The nanobody in this run covered a mixed surface on a muconolactone isomerase domain-containing protein from Sphingomonadales. Helices and strands there supplied aliphatic and aromatic side chains, with glycine-containing loops and charged residues nearby.

Target: MLYLVKLYADQQALGGGDKRIEIGAGDAAQARLWKAEGRLMGLWRRADCGGAVFVIDAESHEALASDLQALPLFPYLRNIKVTPLLAHPAFPECSKS

Starting nanobody: QVQLVESGGSLVQPGGSLRLSCAASGRTFDIDGIGWFRQAPGKEREFVAAIYLGDGSTNYADSAKGRFTLSRDNTKNTVYLQMNSLKPDDTAVYYCAAKFGFFTDVRSPDSGYWGQGTQVTVSS

Modelled complex:
């Protein structure tokens, strides 16, 4: 199933230094893994604010929750919005992975 | 998009000092950090130092620790790399890169928006 995920992080709580470097490296590695598995359909920066949007294929709501919790950034995420997606019957080719 | 311009590269003697500047313009409000990288002839581009613009936190490659210092002008979109105790091995083109938050390794040469580079030459 495809999910649209919108993320924003608490920049103050996230801080900086070596911890911030390791979080960024870990998040990047996880996204590369999702891409290699064919599960990451797209990843964008938000144009309206600081944040990210991606479309991911997950087997269930529980599987998606586990995917998000695997991100080193997860404890600092705020306003996580998840929208389950269905193919549009008139444009099924636009919704395929 | 963001544009980055490096400046301050020159010829210096071993043991000398140099300050590089990275000026950002265009769409800058979501830049999370600025990374400095360098590329010597015949070598791959390598990480030198990075600064997070939110809190000013810094990270340095082992080759830069104790000799190079990052700073930022809080009133400008400009980051400075102060390079002291320069060695011939520091000879390279120095690049700055804008790094955007989420899913970004600021030390990786594989992502970011790059400037054109500035030449640093350390020679007797």
């Amino acid at each position: 199933m495809l999910y649209l995920v919108k993320l924003y992080a608490d920049q103050q709580a996230l801080g900086g230094g070596d911890k911030r470097i390791e979080i960024g490296a870990g998040d990047a590695a996880q996204a590369r893994l999702w891409k290699a598995e064919g599960r990451l359909m797209g990843l964008w920066r938000r144009a309206d604010c600081g944040g990210a949007v991606f479309v991911i294929d997950a087997e269930s709501h529980e599987a998606l929750a586990s995917d998000l919790q695997a991100l080193p950034l997860f404890p600092y995420l705020r306003n996580i919005k998840v929208t389950p997606l269905l193919a549009h019957p008139a444009f099924p080719e636009c919704s395929k992975s | 998009q963001v544009q980055l311009v490096e400046s301050g590269g020159s010829l210096v003697q071993p043991g000398g000092s140099l300050r590089l500047s990275c000026a950002a313009s265009g769409r800058t409000f979501d830049i999370d950090g600025i990374g400095w990288f360098r590329q010597a002839p015949g070598k791959e581009r390598e990480f030198v130092a990075a600064i997070y613009l939110g809190d000013g936190s810094t990270n340095y490659a082992d080759s830069a620790k104790g000799r190079f210092t990052l700073s930022r002008d809080n009133t400008k979109n400009t980051v400075y790399l102060q390079m002291n105790s320069l060695k011939p091995d520091d000879t390279a083109v120095y690049y700055c890169a804008a790094k955007f938050g989420f899913f970004t390794d600021v030390r990786s040469p594989d992502s970011g928006y790059w400037g054109q580079g500035t030449q640093v030459t350390v020679s007797s």

Every structure and binding outcome here came from a prediction model, and none was measured in an experiment. Residues are numbered sequentially along each chain, without an antibody numbering scheme. Mutations always belong to the binder, and each design was compared with the current lead, the best design up to that point.

## Design 1: Two positions in CDR3

F100Y+R107N was predicted to be very harmful. In the starting binder, F100 lay against target R45, while R107 rested on target I21 and formed a salt bridge with target E22. The variant could not be placed reliably, so the contacts could not assign blame.

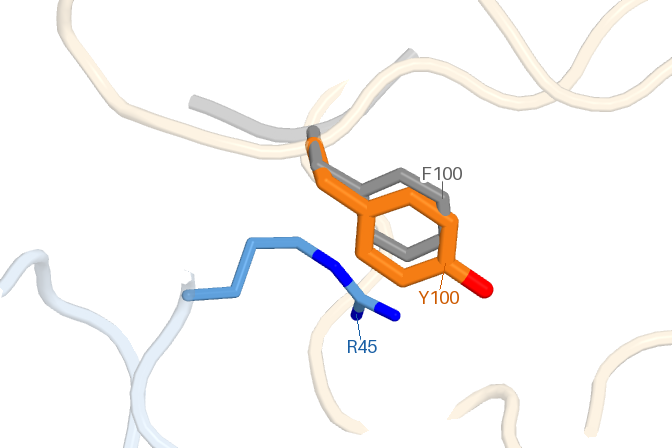
F100Y near target R45, laid onto the earlier pose, with the old side chain gray, the new one orange and target residues blue. In every panel, a dashed line is a polar contact in that particular model; the text counts only contacts that most of the models share.

## Design 2: A hydroxyl in CDR2

Y52F scored above the starting design and became the current lead. Both rings sat against target R20 and I21, and binder R27 gained contact with target A47. The greasy parts of R20 and I21 may have suited a ring without a polar hydroxyl.

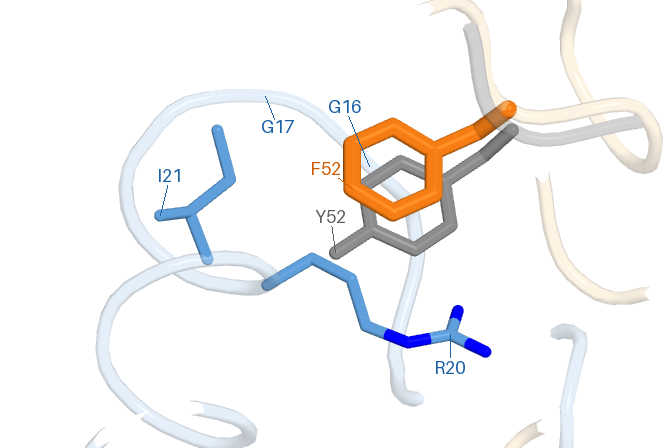
Y52F with target G16, G17, R20 and I21.

## Design 3: The CDR1 ring

F29L was predicted to be harmless but no improvement, and was not kept. Leucine lost the ring's contact with target C49, and binder R27 left target R45, R46 and A47. Binder R107 regained its salt bridge to target E22. Either these changes balanced or the CDR1 contacts mattered little.

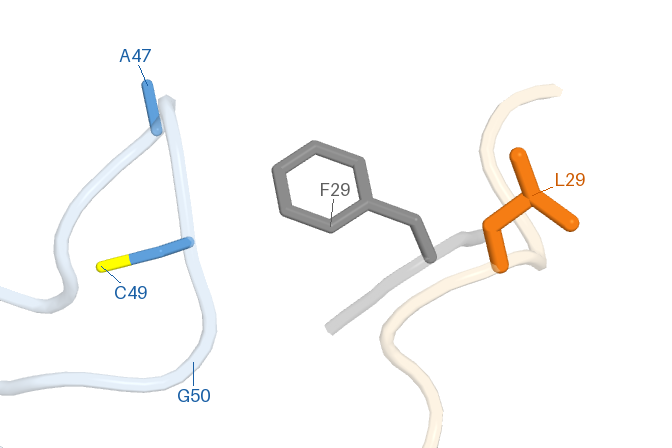
F29L with target A47, C49 and G50.

## Design 4: Beside a target helix

T104H scored below the current lead. Threonine had only grazed target G24, A25 and A28, and histidine grazed G24 and A28. That flat, nonpolar helix face may have been a poor neighbor for a larger polar ring.

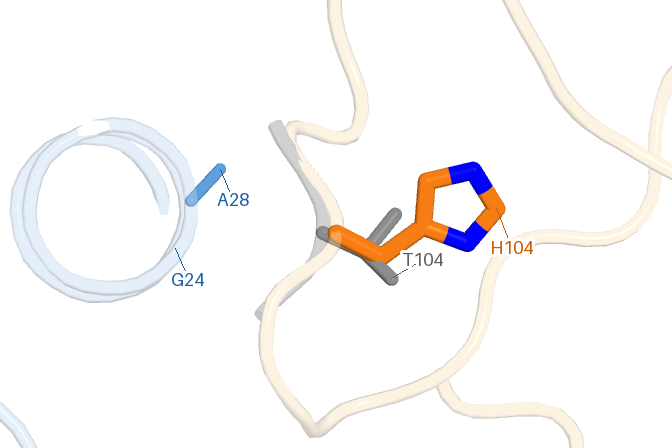
T104H with target G24 and A28.

## Design 5: Around target R45

D30S+Y113I was predicted to bind more tightly, and both mutations were carried forward. Serine gave up a salt bridge to target R45, and isoleucine lost tyrosine's light touch on it. Binder R27 also left that like-charged arginine, while binder F102 reached target Q11 and R107 paired with target E22. Relief of charge repulsion may have helped, though R27 had also withdrawn in design 3 without benefit.

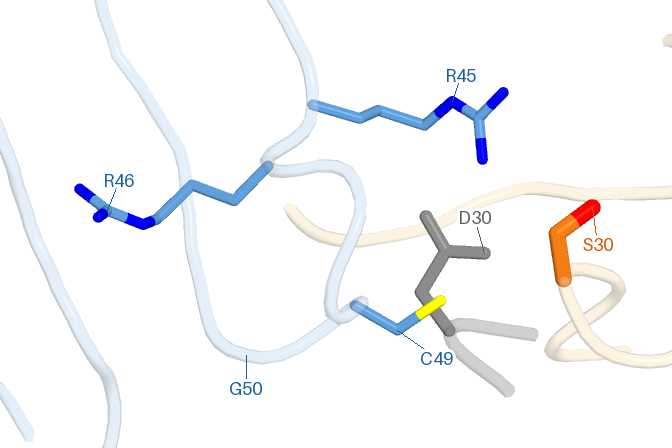
D30S with target R45, R46, C49 and G50.

## Design 6: Positions 106 and 111

V106I+S111N scored level with the current lead, which stayed in place. Isoleucine met target I21 just as valine had, and position 111 made no lasting target contact either way.

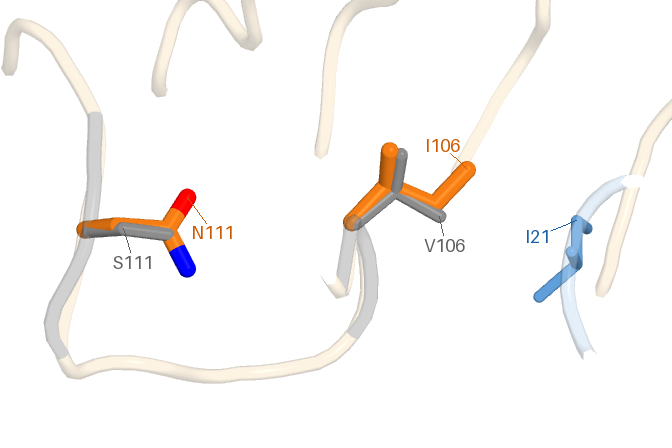
V106I+S111N with target I21.

## Design 7: Two added carbons

G33A+V106I was predicted to be helpful and became the current lead. Position 106 stayed against target I21, and binder D32 regained a salt bridge with target R20. Position 33 had no stable target contact, but alanine may have stiffened CDR1 beside D32. Design 6 hinted that G33A mattered more, although neither mutation was tested alone.

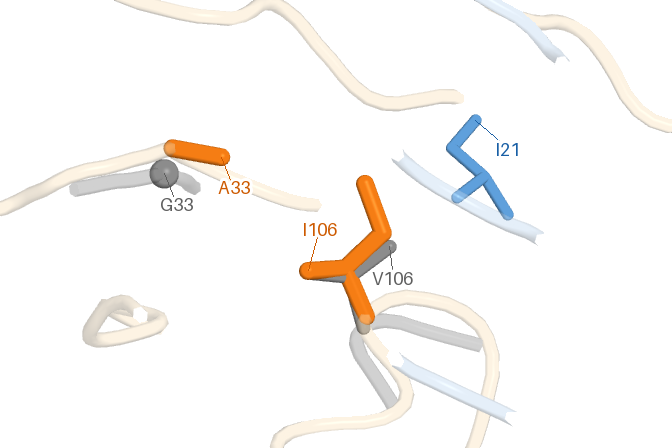
G33A+V106I with target I21.

## Design 8: The CDR3 arginine

R107N scored far below the current lead. Arginine had lain along target I21, which the shorter asparagine only brushed. The binder also lost D32's salt bridge to target R20, N59's hydrogen bond to target D18 and F103's contact with target A31. The long side chain apparently supported much of the interface, which could also explain design 1.

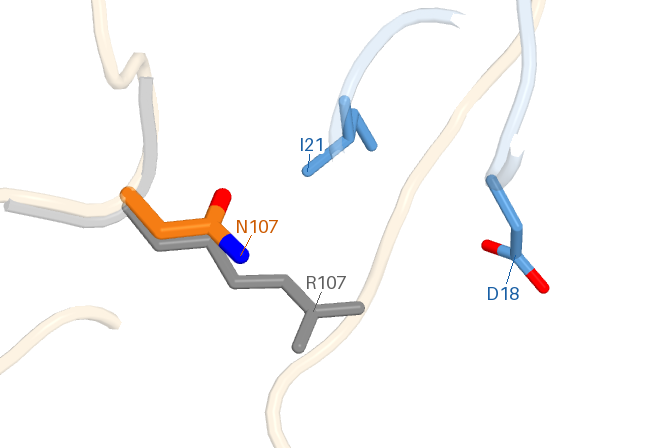
R107N with target D18 and I21.

## Design 9: Positions 30 and 105

S30A+D105E was predicted to bind much more weakly. Alanine lost serine's faint contacts with target R45 and C49. Glutamate kept target A25, reached target A28 and formed a salt bridge with target R32. Meanwhile, binder F102 traded target Q11 for L7, Y8 and A52. These contacts did not explain so large a drop.

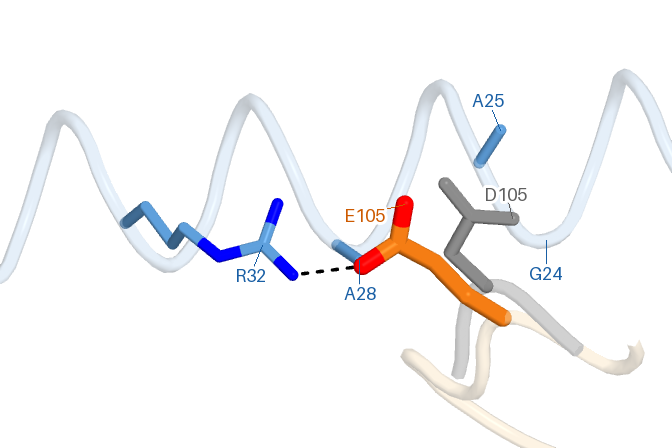
D105E with target G24, A25, A28 and R32.

## Design 10: Positions 52 and 100

F52Y+F100R was predicted to be very harmful. Tyrosine kept target R20 but lost target G16 and I21, and binder D32 lost its salt bridge. Arginine still lay against target R45, now bringing positive charges together. Repulsion and the restored hydroxyl could both have contributed.

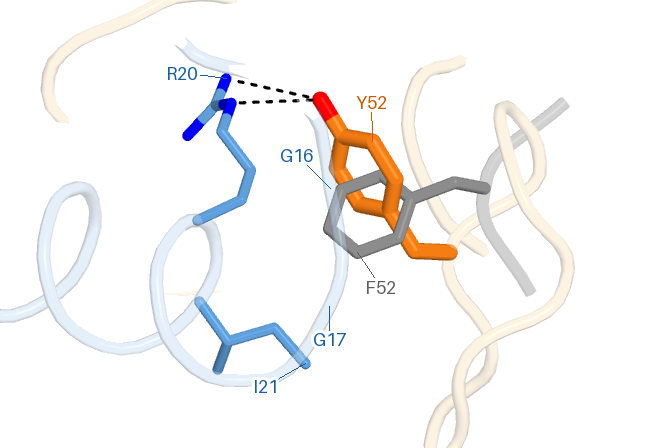
F52Y with target G16, G17, R20 and I21.

## Design 11: An imidazole in CDR2

F52H scored below the current lead. Histidine held target R20 and I21 but lost target G16, and binder F103 slipped from target A31. As with tyrosine, a more polar ring seemed less suited to this patch.

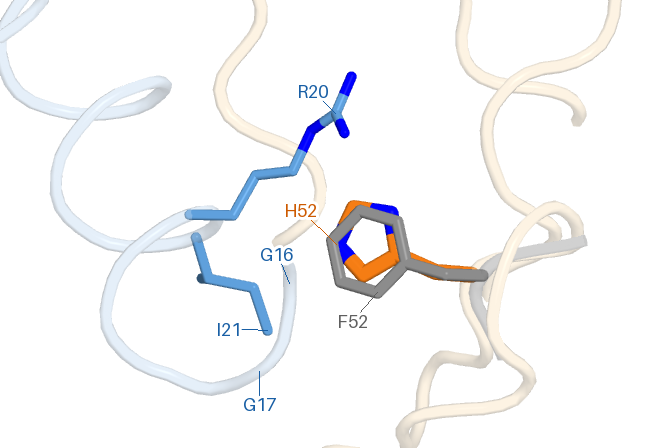
F52H with target G16, G17, R20 and I21.

## Design 12: Neighbors in CDR1

F29I+S30Y was predicted to bind more weakly. Isoleucine lost target C49, and the new tyrosine took over that contact, while binder F103 lost target A31. Since leucine had been tolerated at 29, the bulk at 30 was a plausible cause, but isoleucine's branching could not be ruled out.

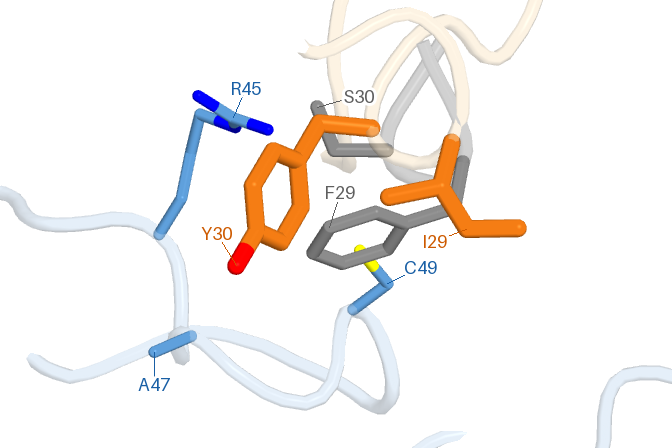
F29I+S30Y with target R45, A47 and C49.

## Design 13: Positions 103 and 104

F103M+T104I scored far below the current lead. Phenylalanine had sat among target D27, A31, L43, A52 and L71. Methionine lost A31 and A52 and picked up target F54, while isoleucine skimmed the same helix face as threonine. A flexible chain may have filled this mostly hydrophobic pocket less well, though T104I could share the blame.

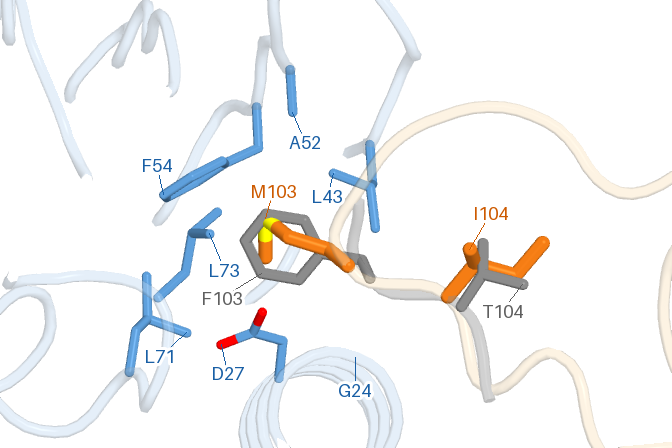
F103M+T104I with target G24, D27, L43, A52, F54, L71 and L73.

## Design 14: A proline in CDR3

R107P was predicted to bind much more weakly. Contact with target I21 disappeared, and the nanobody adopted a different pose. Proline lacked arginine's reach and charge, and may also have distorted the loop.

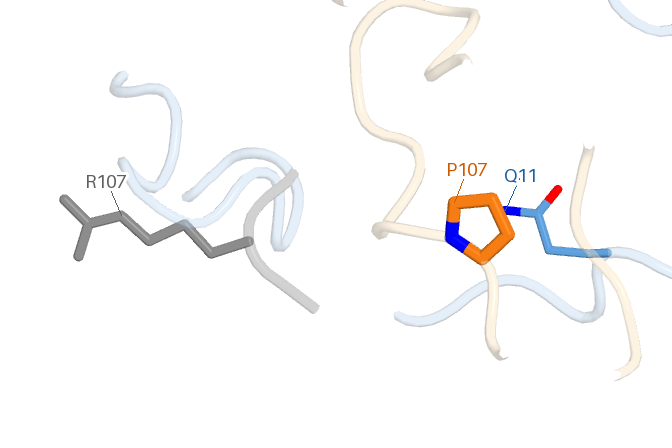
R107P with target Q11, showing the old binder laid onto the new pose.

## Design 15: An indole in CDR3

F102W scored about the same as the current lead and was not kept. Tryptophan retained target A9, Q11, G50, G51 and L73, reached target L14 and formed a hydrogen bond to the backbone of target C49. The site evidently had room for a larger ring, without rewarding it.

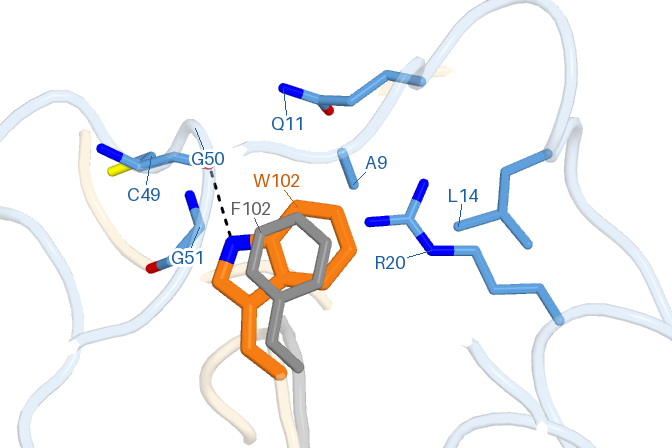
F102W with target A9, Q11, L14, R20, C49, G50 and G51.

## Design 16: The adjacent phenylalanines

F102H+F103I was predicted to be harmful. Histidine formed hydrogen bonds to target Q11 and the backbone of target A9, but lost target G50 and L73. Isoleucine gained target F54 while losing A31, A52 and L71. The new polar contacts probably could not repay the lost hydrophobic packing.

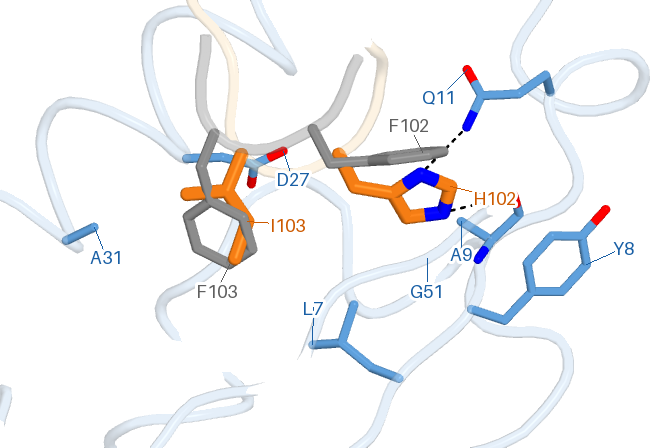
F102H+F103I with target L7, Y8, A9, Q11, D27, A31 and G51.

## Design 17: A thioether in CDR3

F100M was predicted to be harmless, leaving the current lead unchanged. Methionine lay against target R45 as the ring had. Binder F102 gained target L14, while the D32 salt bridge and F103's contact with target A31 were lost. Position 100 seemed not to require an aromatic ring.

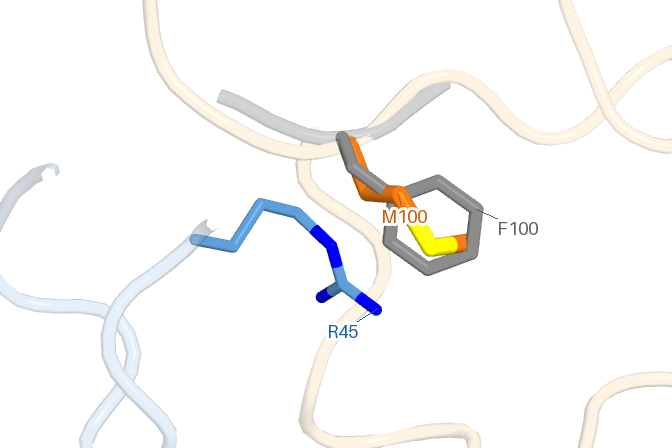
F100M with target R45.

## Design 18: Positions 57 and 106

S57Y+I106V scored above the current lead and replaced it. Serine had formed a hydrogen bond to the backbone of target G17, whereas tyrosine lay across target G17 and D18 and hydrogen bonded to D18. Binder D55 took over from D32 as the salt bridge partner of target R20. Restored valine still met target I21, so tyrosine was the likelier source of the gain, though it was not tested alone.

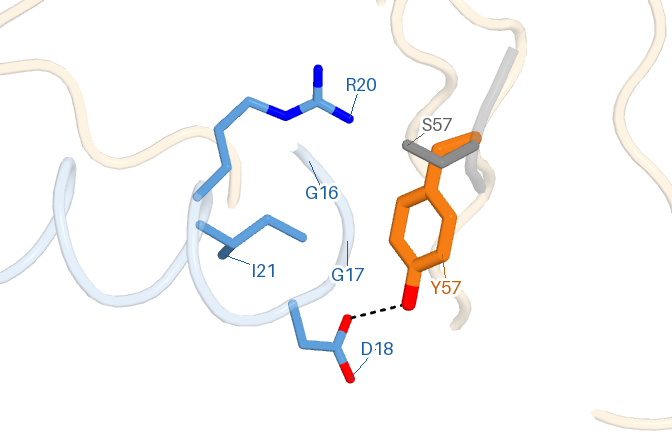
S57Y with target G16, G17, D18, R20 and I21.

## What the predictions favored

Design 18 was the overall best, with a confidently modelled interface and a score far above the start. It carried D30S+G33A+Y52F+S57Y+Y113I.

Final nanobody: QVQLVESGGSLVQPGGSLRLSCAASGRTFSIDAIGWFRQAPGKEREFVAAIFLGDGYTNYADSAKGRFTLSRDNTKNTVYLQMNSLKPDDTAVYYCAAKFGFFTDVRSPDSGIWGQGTQVTVSS

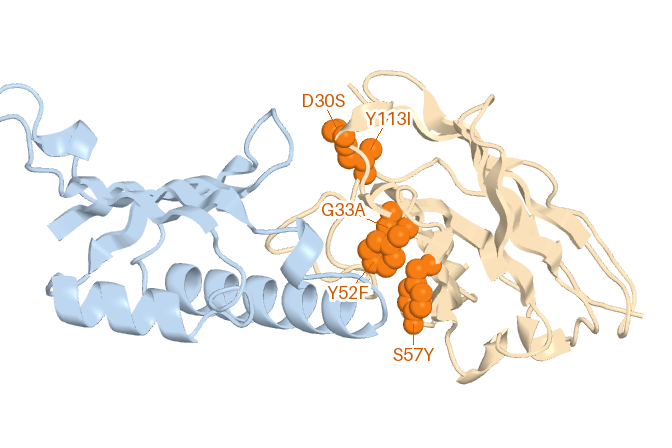
The final complex, with the target pale blue, the binder pale orange and side chains that differ from the start as orange spheres.

The predictions favored large hydrophobic rings in CDR3. Binder F103 occupied the pocket around target L7, A31, L43 and L71, while phenylalanine or tryptophan at 102 covered target A9, G50, G51 and L73. Phenylalanine or methionine suited position 100, against target R45.

Target I21 formed another hub, contacted by binder F52, N59, V106 and R107. Position 52 did best with a nonpolar ring, 106 appeared to accept valine or isoleucine, and 107 fared far better with arginine than with asparagine or proline. Nearby, the best design offered Y57 and N59 to target D18, and the acidic D55 to target R20.

The predictions argued against polar rings at 52 and histidine at 104. Less certainly, because these mutations came in pairs, they disfavored nonaromatic residues at 103, positive charge at 100, tyrosine at 30 and glutamate at 105. An extra salt bridge or hydrogen bond did not reliably improve predicted binding, so preserving the hydrophobic fit and R107 came first.